Designing a minibinder against a Propionibacteriaceae ribosomal-protein-alanine N-acetyltransferase

The target is a ribosomal-protein-alanine N-acetyltransferase from Propionibacteriaceae, possibly one domain of the full protein. Its site spans a charged helical stretch from K25 to E36, a strand surface that includes Q58, V60, E65 and E103, and a segment running from R126 through Y129 to Q132.

Target sequence: MTTRPAEPADLAAITALEESGFEVKERWSERAWAEELAADNRIVLVVGDPVHAVATVQHVGEVAELNRIVVAPAARGRGVAGALLSAGIVAATELDCTELLLEVRHDNEPALRLYRGHRFTEIARRAGYYGQGVDAVIMRRELDTAELEEAS

The starting binder has 72 residues in four helices: SEEETYQKLKELEELAEKLGVDARAFAAARNYVEYVPGGKDDPNRKMVILKFSALNEEEREQAIELIEEVLQ

The predicted pose of the binder on its target:
């Protein structure tokens, strides 16, 4: 499957993905996504025609964060999230970031397996962050230009 | 403590819903309320900085309002 940079024309498809993946109070607005697509310090990647998955990576100095990854329910289990994550890692590394961070629910086993499979490790945990008994896990992957050369 | 943190986060969530705060502003405020003082390499400090760096001016004002109401 092929990842590509998102374009302004993808906004409607990305907004529909939010509706399929999140409750109203957790959804990013159309305006938030439009700003994401326009920002200079964002790497926004999509899969599909029509678009059925999106990821966005912010970078500030040498630190990057995977801010959001959304895969339509019908497209799950096909390696789409992994492809987006791999492309985001490559792109952040090419911009000279030295680490990629993310935040995830401790009970989201599919996501945790995905991240561990891409060399992320837990570096912090916030007890009760998402509700009683539901923790946030902060994970980190080192980014190294030498690894980018090997992967290409 | 975990119980004190949970209670603050619950209050923050209820206020954010009442005020209709954007999801990104809420996430940034939530990250700040959880912030525990630490060095520059503290992942919690990095996450707060990253979350606030993502906000536009309106979202930043919303996040600050939430923080002030809950922590005062």
């Amino acid at each position: 499957m092929t990842t590509r940079p998102a374009e302004p024309a993808d906004l409607a498809a990305i907004t529909a993905l939010e509706e399929s993946g999140f409750e109203v109070k957790e959804r990013w607005s159309e305006r938030a996504w439009a700003e994401e697509l326009a920002a200079d310090n964002r790497i926004v990647l999509v899969v599909g025609d029509p678009v059925h998955a999106v990821a966005t990576v912010q970078h500030v100095g040498e630190v990057a964060e995977l801010n959001r990854i959304v895969v339509a329910p019908a497209a799950r289990g096909r390696g789409v999230a992994g492809a987006l994550l791999s492309a985001g890692i490559v792109a952040a590394t090419e911009l000279d970031c030295t680490e990629l961070l993310l935040e995830v629910r401790h009970d989201n086993e599919p996501a945790l397996r995905l991240y561990r499979g891409h060399r992320f490790t837990e570096i912090a945990r916030r007890a009760g962050y998402y509700g009683q008994g539901v923790d946030a896990v902060i994970m980190r992957r080192e980014l190294d230009t030498a690894e980018l050369e090997e992967a290409s | 403590s975990e119980e004190e943190t949970y209670q603050k986060l619950k209050e923050l969530e209820e206020l954010a819903e009442k005020l209709g705060v954007d999801a990104r502003a809420f996430a940034a405020a939530r990250n700040y309320v959880e912030y525990v003082p630490g060095g520059k390499d503290d992942p919690n400090r990095k996450m707060v900085i990253l979350k606030f760096s993502a906000l536009n001016e309106e979202e930043r004002e919303q996040a600050i309002e939430l923080i002030e109401e809950v922590l005062q």

All structures here are models, and every effect on binding is a computed judgment of the modelled interface, not a measurement. Changes always refer to binder residues, and each candidate is compared with the baseline, the best design up to that point.

The first candidate, K46R+L50V+N56T, is predicted to be very harmful. In the baseline, helix 3 uses K46 to form a salt bridge with target E99 and L50 to pack against target V60 and E65, while N56, in the following loop, hydrogen bonds to target E35. The candidate has no reliable docked arrangement. Shorter, branched side chains at 50 and 56 may fall short of their partners, but the three changes cannot be separated.

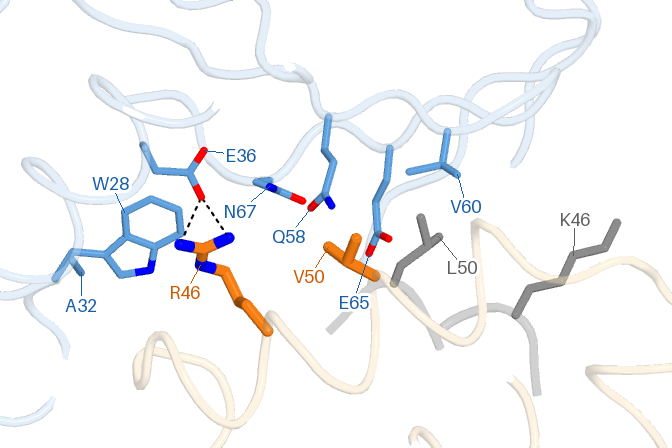
L50V and K46R near target Q58, V60 and E65, with old side chains gray, new ones orange and target residues blue. Here and below, any dashes link polar atoms that lie close in one sampled model; some don't hold up in repeat predictions, and the text doesn't count them.

With E34W, predicted affinity decreases sharply. Binder E34, on helix 2, lies against target R126 and Y129, and with tryptophan there the binder finds no convincing placement. The double ring may be too bulky or the wrong shape for this spot.

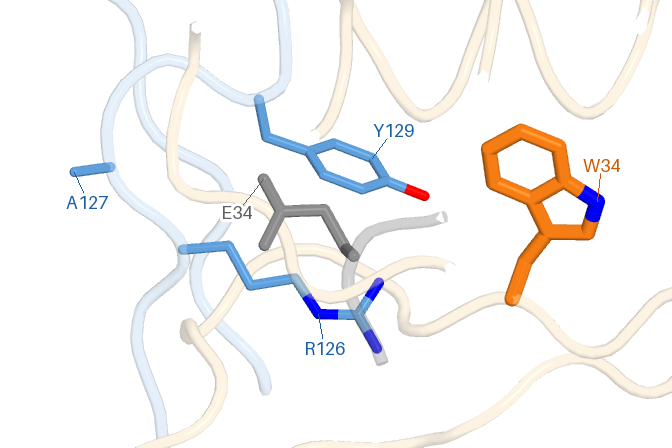
E34W laid onto the baseline pose, beside target R126, A127 and Y129.

E13D+R24W+N31T is expected to hurt badly, leaving the docking uncertain. It alters the salt bridge from E13 on helix 1 to target K25, and the hydrogen bonds from N31 on helix 2 to target E103, R126 and Y129. It also removes R24, which bridges to target E35 and E36. Tryptophan cannot replace that positive charge, though any of the changes could be responsible.

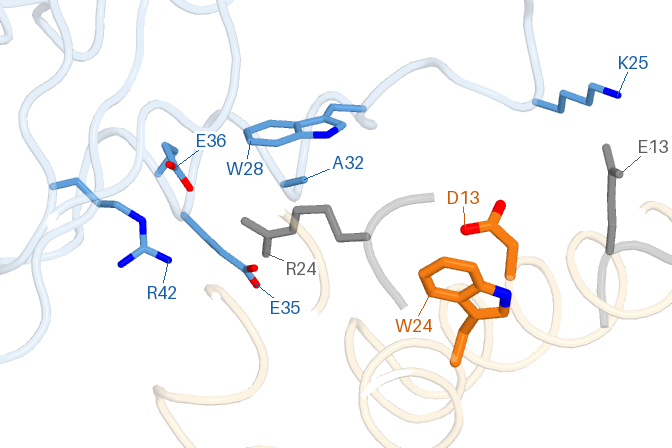
R24W and E13D laid onto the baseline pose, with target K25, W28, E35 and E36.

N31S improves predicted binding. Serine gives up the asparagine's bond to target E103 but still hydrogen bonds to target R126 and keeps a backbone-mediated bond with Y129. A smaller polar group may sit more comfortably here, although the contacts alone do not explain the gain. N31S enters the baseline.

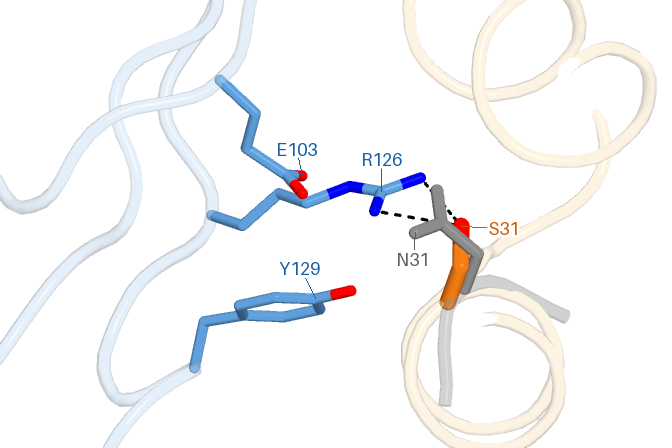
N31S with target E103, R126 and Y129.

For E13K+L50F, predicted binding is greatly reduced, and no dependable complex emerges. Lysine at 13 puts a positive charge where glutamate paired with target K25, and phenylalanine at 50 asks for more room against target V60 and E65. This pair cannot show whether charge or bulk is to blame.

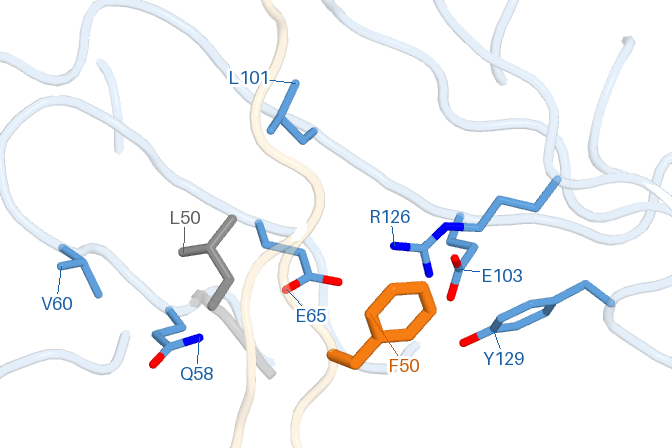
L50F laid onto the baseline pose, near target Q58, V60 and E65.

E34F+D42E+P43A is predicted to be helpful. Binder F34 trades glutamate's salt bridge and packing with target R126 for packing against G128 and Y129, and binder S31 now also rests on Y129. On helix 3, A43 keeps proline's contact with target I123 but not A124, while position 42 has no lasting contact either way. A single ring may suit the tyrosine-bearing loop where tryptophan did not, but the gain belongs to the set. All three changes are carried forward.

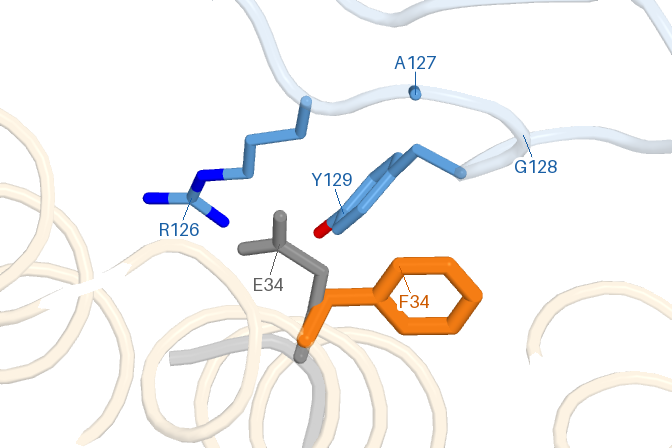
E34F beside target R126, G128 and Y129.

L50F+E69K brings a large decrease in predicted affinity, with no trustworthy bound structure. The baseline's L50 sits against target V60, V63 and E65, whereas E69, on helix 4, has no regular partner. That makes crowding by the ring the likelier cause, though the charge reversal could act indirectly.

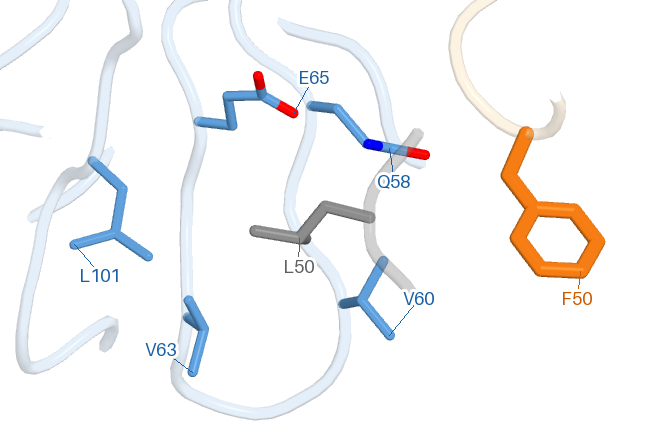
L50F laid onto the baseline pose, among target Q58, V60, V63 and E65.

E13K+L50F+S53A is likewise predicted to be very harmful, and its placement is unresolved. In this baseline, binder E13 only grazes target K25, and S53 on helix 3 only brushes target R42, Q58 and V60. L50 is the one well-engaged residue changed, so suspicion again falls on how phenylalanine fits in this particular binder.

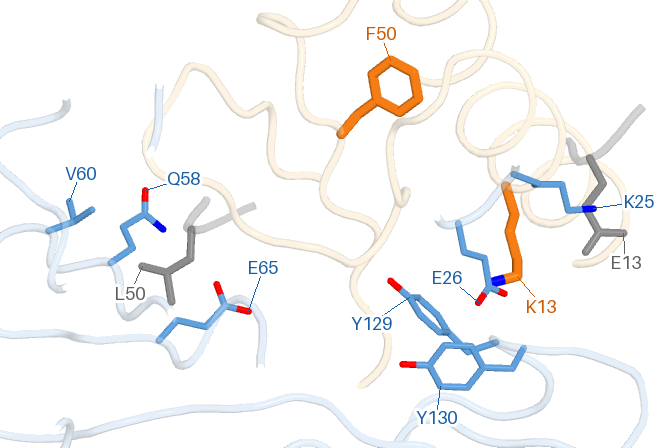
L50F and E13K laid onto the baseline pose, with target K25, Q58, V60 and E65.

With P37L+L50F, predicted binding is improved. Binder F50 loses leucine's backbone hydrogen bond with target Q58 but spreads across Q58, H59, V60, V63, A64 and E65. Elsewhere, binder A43 reaches target I138 and S31 trades packing for a backbone bond with Y129, while F34 leaves target G128 and M47 leaves L101.

Position 37, on helix 2, makes no steady target contact as either residue. Replacing its rigid proline may let the binder adjust enough to seat the ring, which would account for the earlier L50F losses, all of which retained P37. Neither change is tested alone, and both join the baseline.

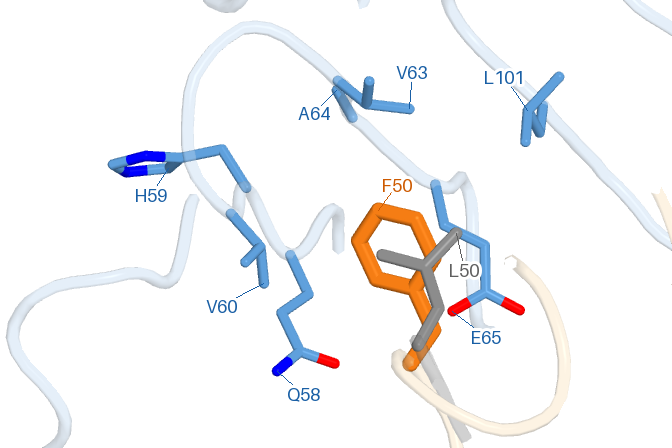
L50F against target Q58, H59, V60, V63, A64 and E65.

E17D leaves predicted binding unchanged. This helix 1 position forms a salt bridge with target K25 as either glutamate or aspartate, so the flexible lysine seems able to reach an acid of either length. The baseline keeps E17.

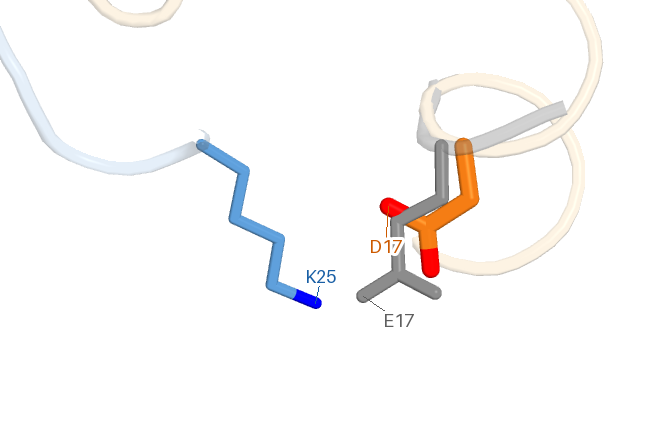
E17D with target K25.

E17K+A23D is expected to hurt. Binder K17 still touches target K25, but like charges replace the salt bridge. On helix 2, D23 packs against target E26 as alanine did, now setting one acid beside another. Either mismatch could explain the loss, and the candidate is dropped.

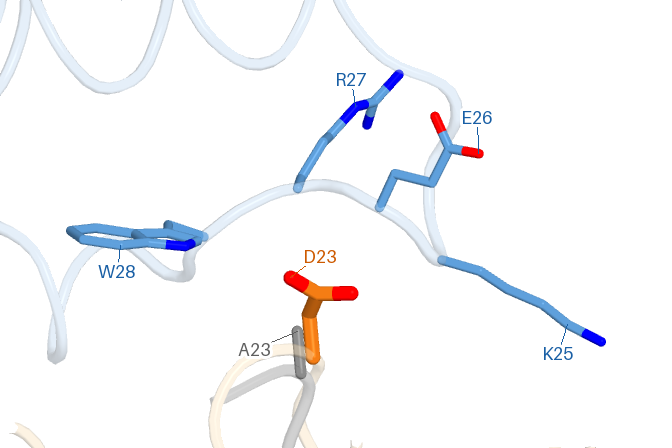
A23D near target K25, E26, R27 and W28.

Predicted affinity falls steeply for R24W+R30M+K46N, which yields no credible docking. In the baseline, R24 pairs with target E35 and E36, R30 on helix 2 lies against target Y129 and Y130, and K46 pairs with target E99. Removing three positive charges from a binder facing so acidic a surface is a plausible cause, though their shares are unknown.

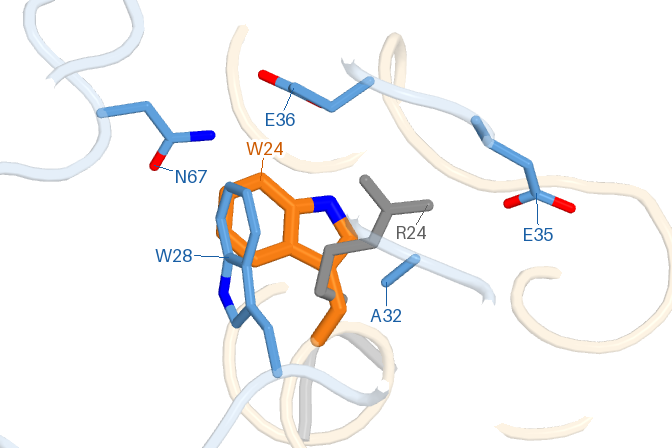
R24W laid onto the baseline pose, facing target W28, A32, E35 and E36.

E13K alone is predicted to be harmless, even though a salt bridge with target K25 becomes a like-charge encounter. Binder E17 may be enough of a partner for that lysine. The result suggests that E13K was not the main problem in the earlier combinations, although their baselines differed. With no gain, it is not kept.

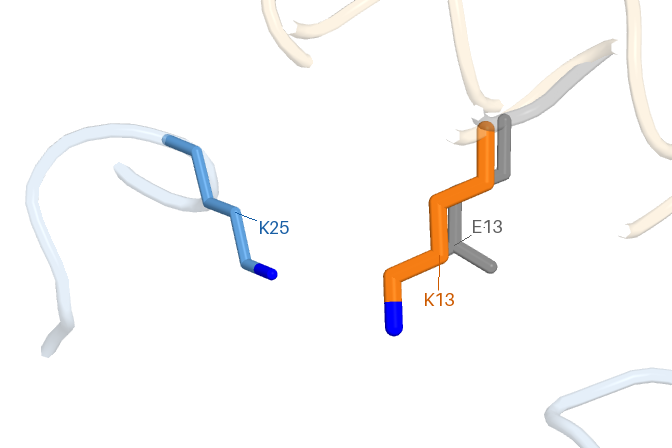
E13K beside target K25.

For E2Y+R24L+E58F, predicted binding is reduced. Binder L24 preserves the packing against target W28 and A32 but cannot bridge to E35 and E36. On helix 4, F58 gives up the salt bridge with target R31 and finds no other partner, and binder A23 also slips off target E26. Y2, on helix 1, rests more firmly on target A127, apparently too little to offset the lost charge pairs.

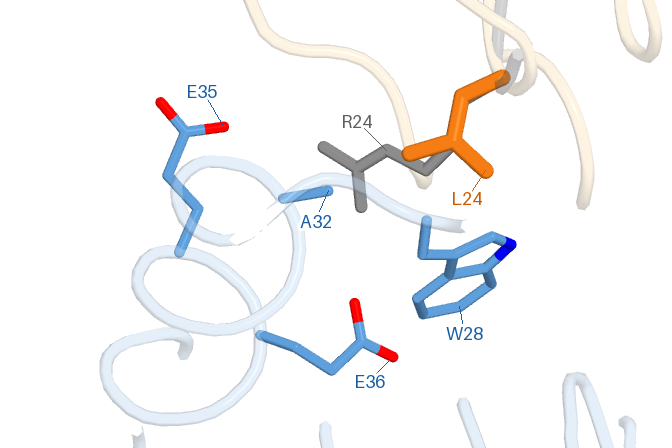
R24L with target W28, A32, E35 and E36.

D41N+S53A makes no real difference to predicted affinity. Binder position 41 is in a loop with no persistent target contact, and A53 skims target R42 and Q58 much as serine did. The hydroxyl at 53 appears dispensable, and the baseline stands.

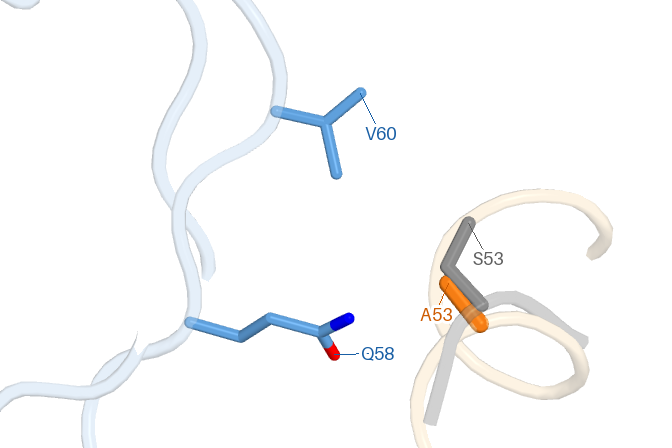
S53A near target Q58 and V60.

A54G+E58Q+E59N is predicted to be harmful. Binder G54, on helix 3, gains a backbone hydrogen bond with target R42, and N59, on helix 4, relieves a like-charge contact with target E35. However, binder Q58 cannot keep the salt bridge to target R31. Binder R24 also loses target E36, A23 loses E26, and N56 no longer packs on E35. The missing bridge or a glycine-loosened helix could underlie this wider slippage.

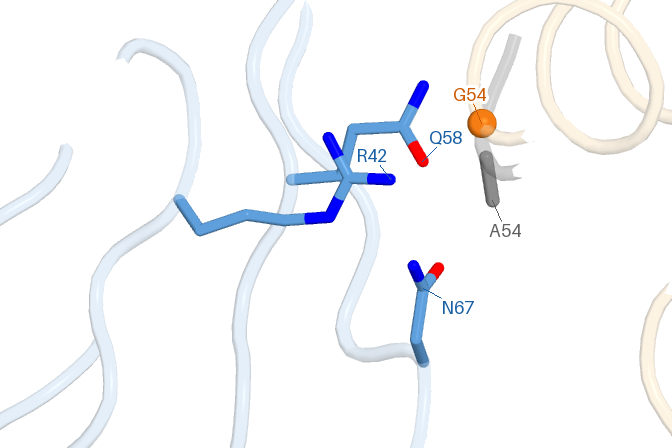
A54G with target R42, Q58 and N67.

With E69K alone, predicted binding is unchanged. Neither side chain engages the target from this part of helix 4, which supports the view that L50F drove the earlier loss when the two were combined. E69 stays.

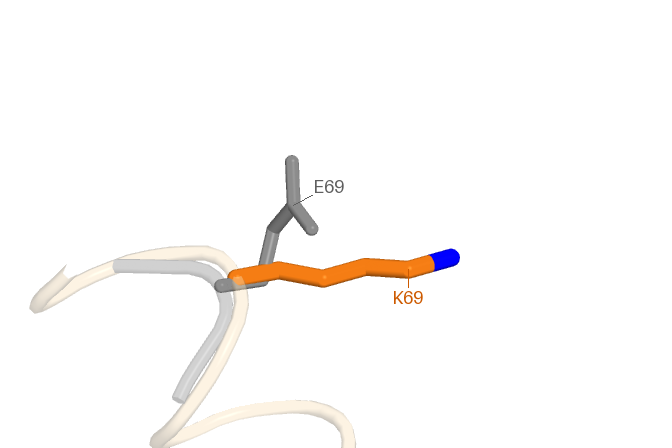
E69K, with no target residue close enough to be drawn.

S53Q is predicted to be harmless but brings no benefit. The longer glutamine still only skims target R42, Q58 and V60. The salt bridge between binder E17 and target K25 disappears without evident cost, suggesting that it is not essential. The baseline keeps S53.

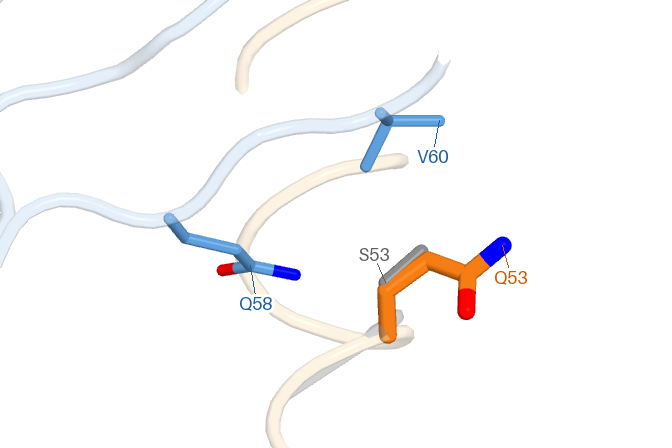
S53Q near target Q58 and V60.

The best design overall carries N31S+E34F+P37L+D42E+P43A+L50F. Its predicted binding is far better than that of the starting design, and its interface is modelled with confidence.

Final sequence: SEEETYQKLKELEELAEKLGVDARAFAAARSYVFYVLGGKDEANRKMVIFKFSALNEEEREQAIELIEEVLQ

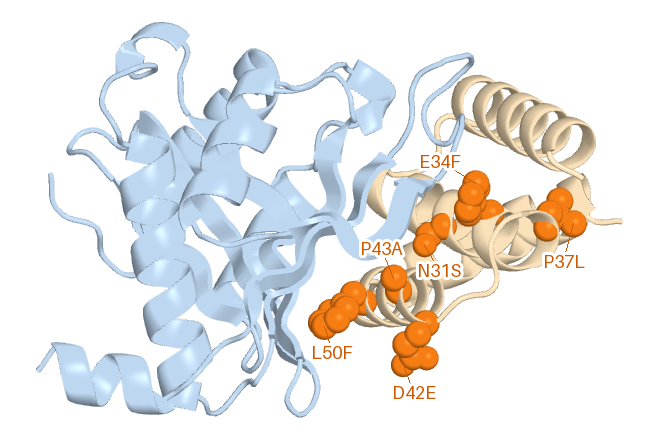
The final complex, with the target pale blue, the binder pale orange and side chains that differ from the start as orange spheres.

The predictions favor a binder that packs against both the target's Y129 loop and its strand surface. At the loop, they favor a small serine at binder position 31, the only gain traced to a single change, and a phenylalanine at 34 that lies against target R126 and Y129 in the final model. Binder L9 and R30 also cover Y129. On the strands, binder F50 spans the patch around target V60 and V63, with A43 and M47 against target I138. F50 is favored only alongside L37, so the two are best kept together.

Around this packing, the predictions favor complementary charges: binder R24 for target E35 and E36, K46 for target E99, K51 for target E65 and E103, and E58 for target R31. Every candidate that replaces R24, K46 or E58 fares worse, always with other changes present, and K51 is untested. The acids facing target K25 look more forgiving, as do binder positions 41, 53 and 69. The predictions argue against tryptophan at 34, phenylalanine at 50 with proline still at 37, combined like-charge contacts at 17 and 23, and trading the charges at 24 and 58 for hydrophobic side chains.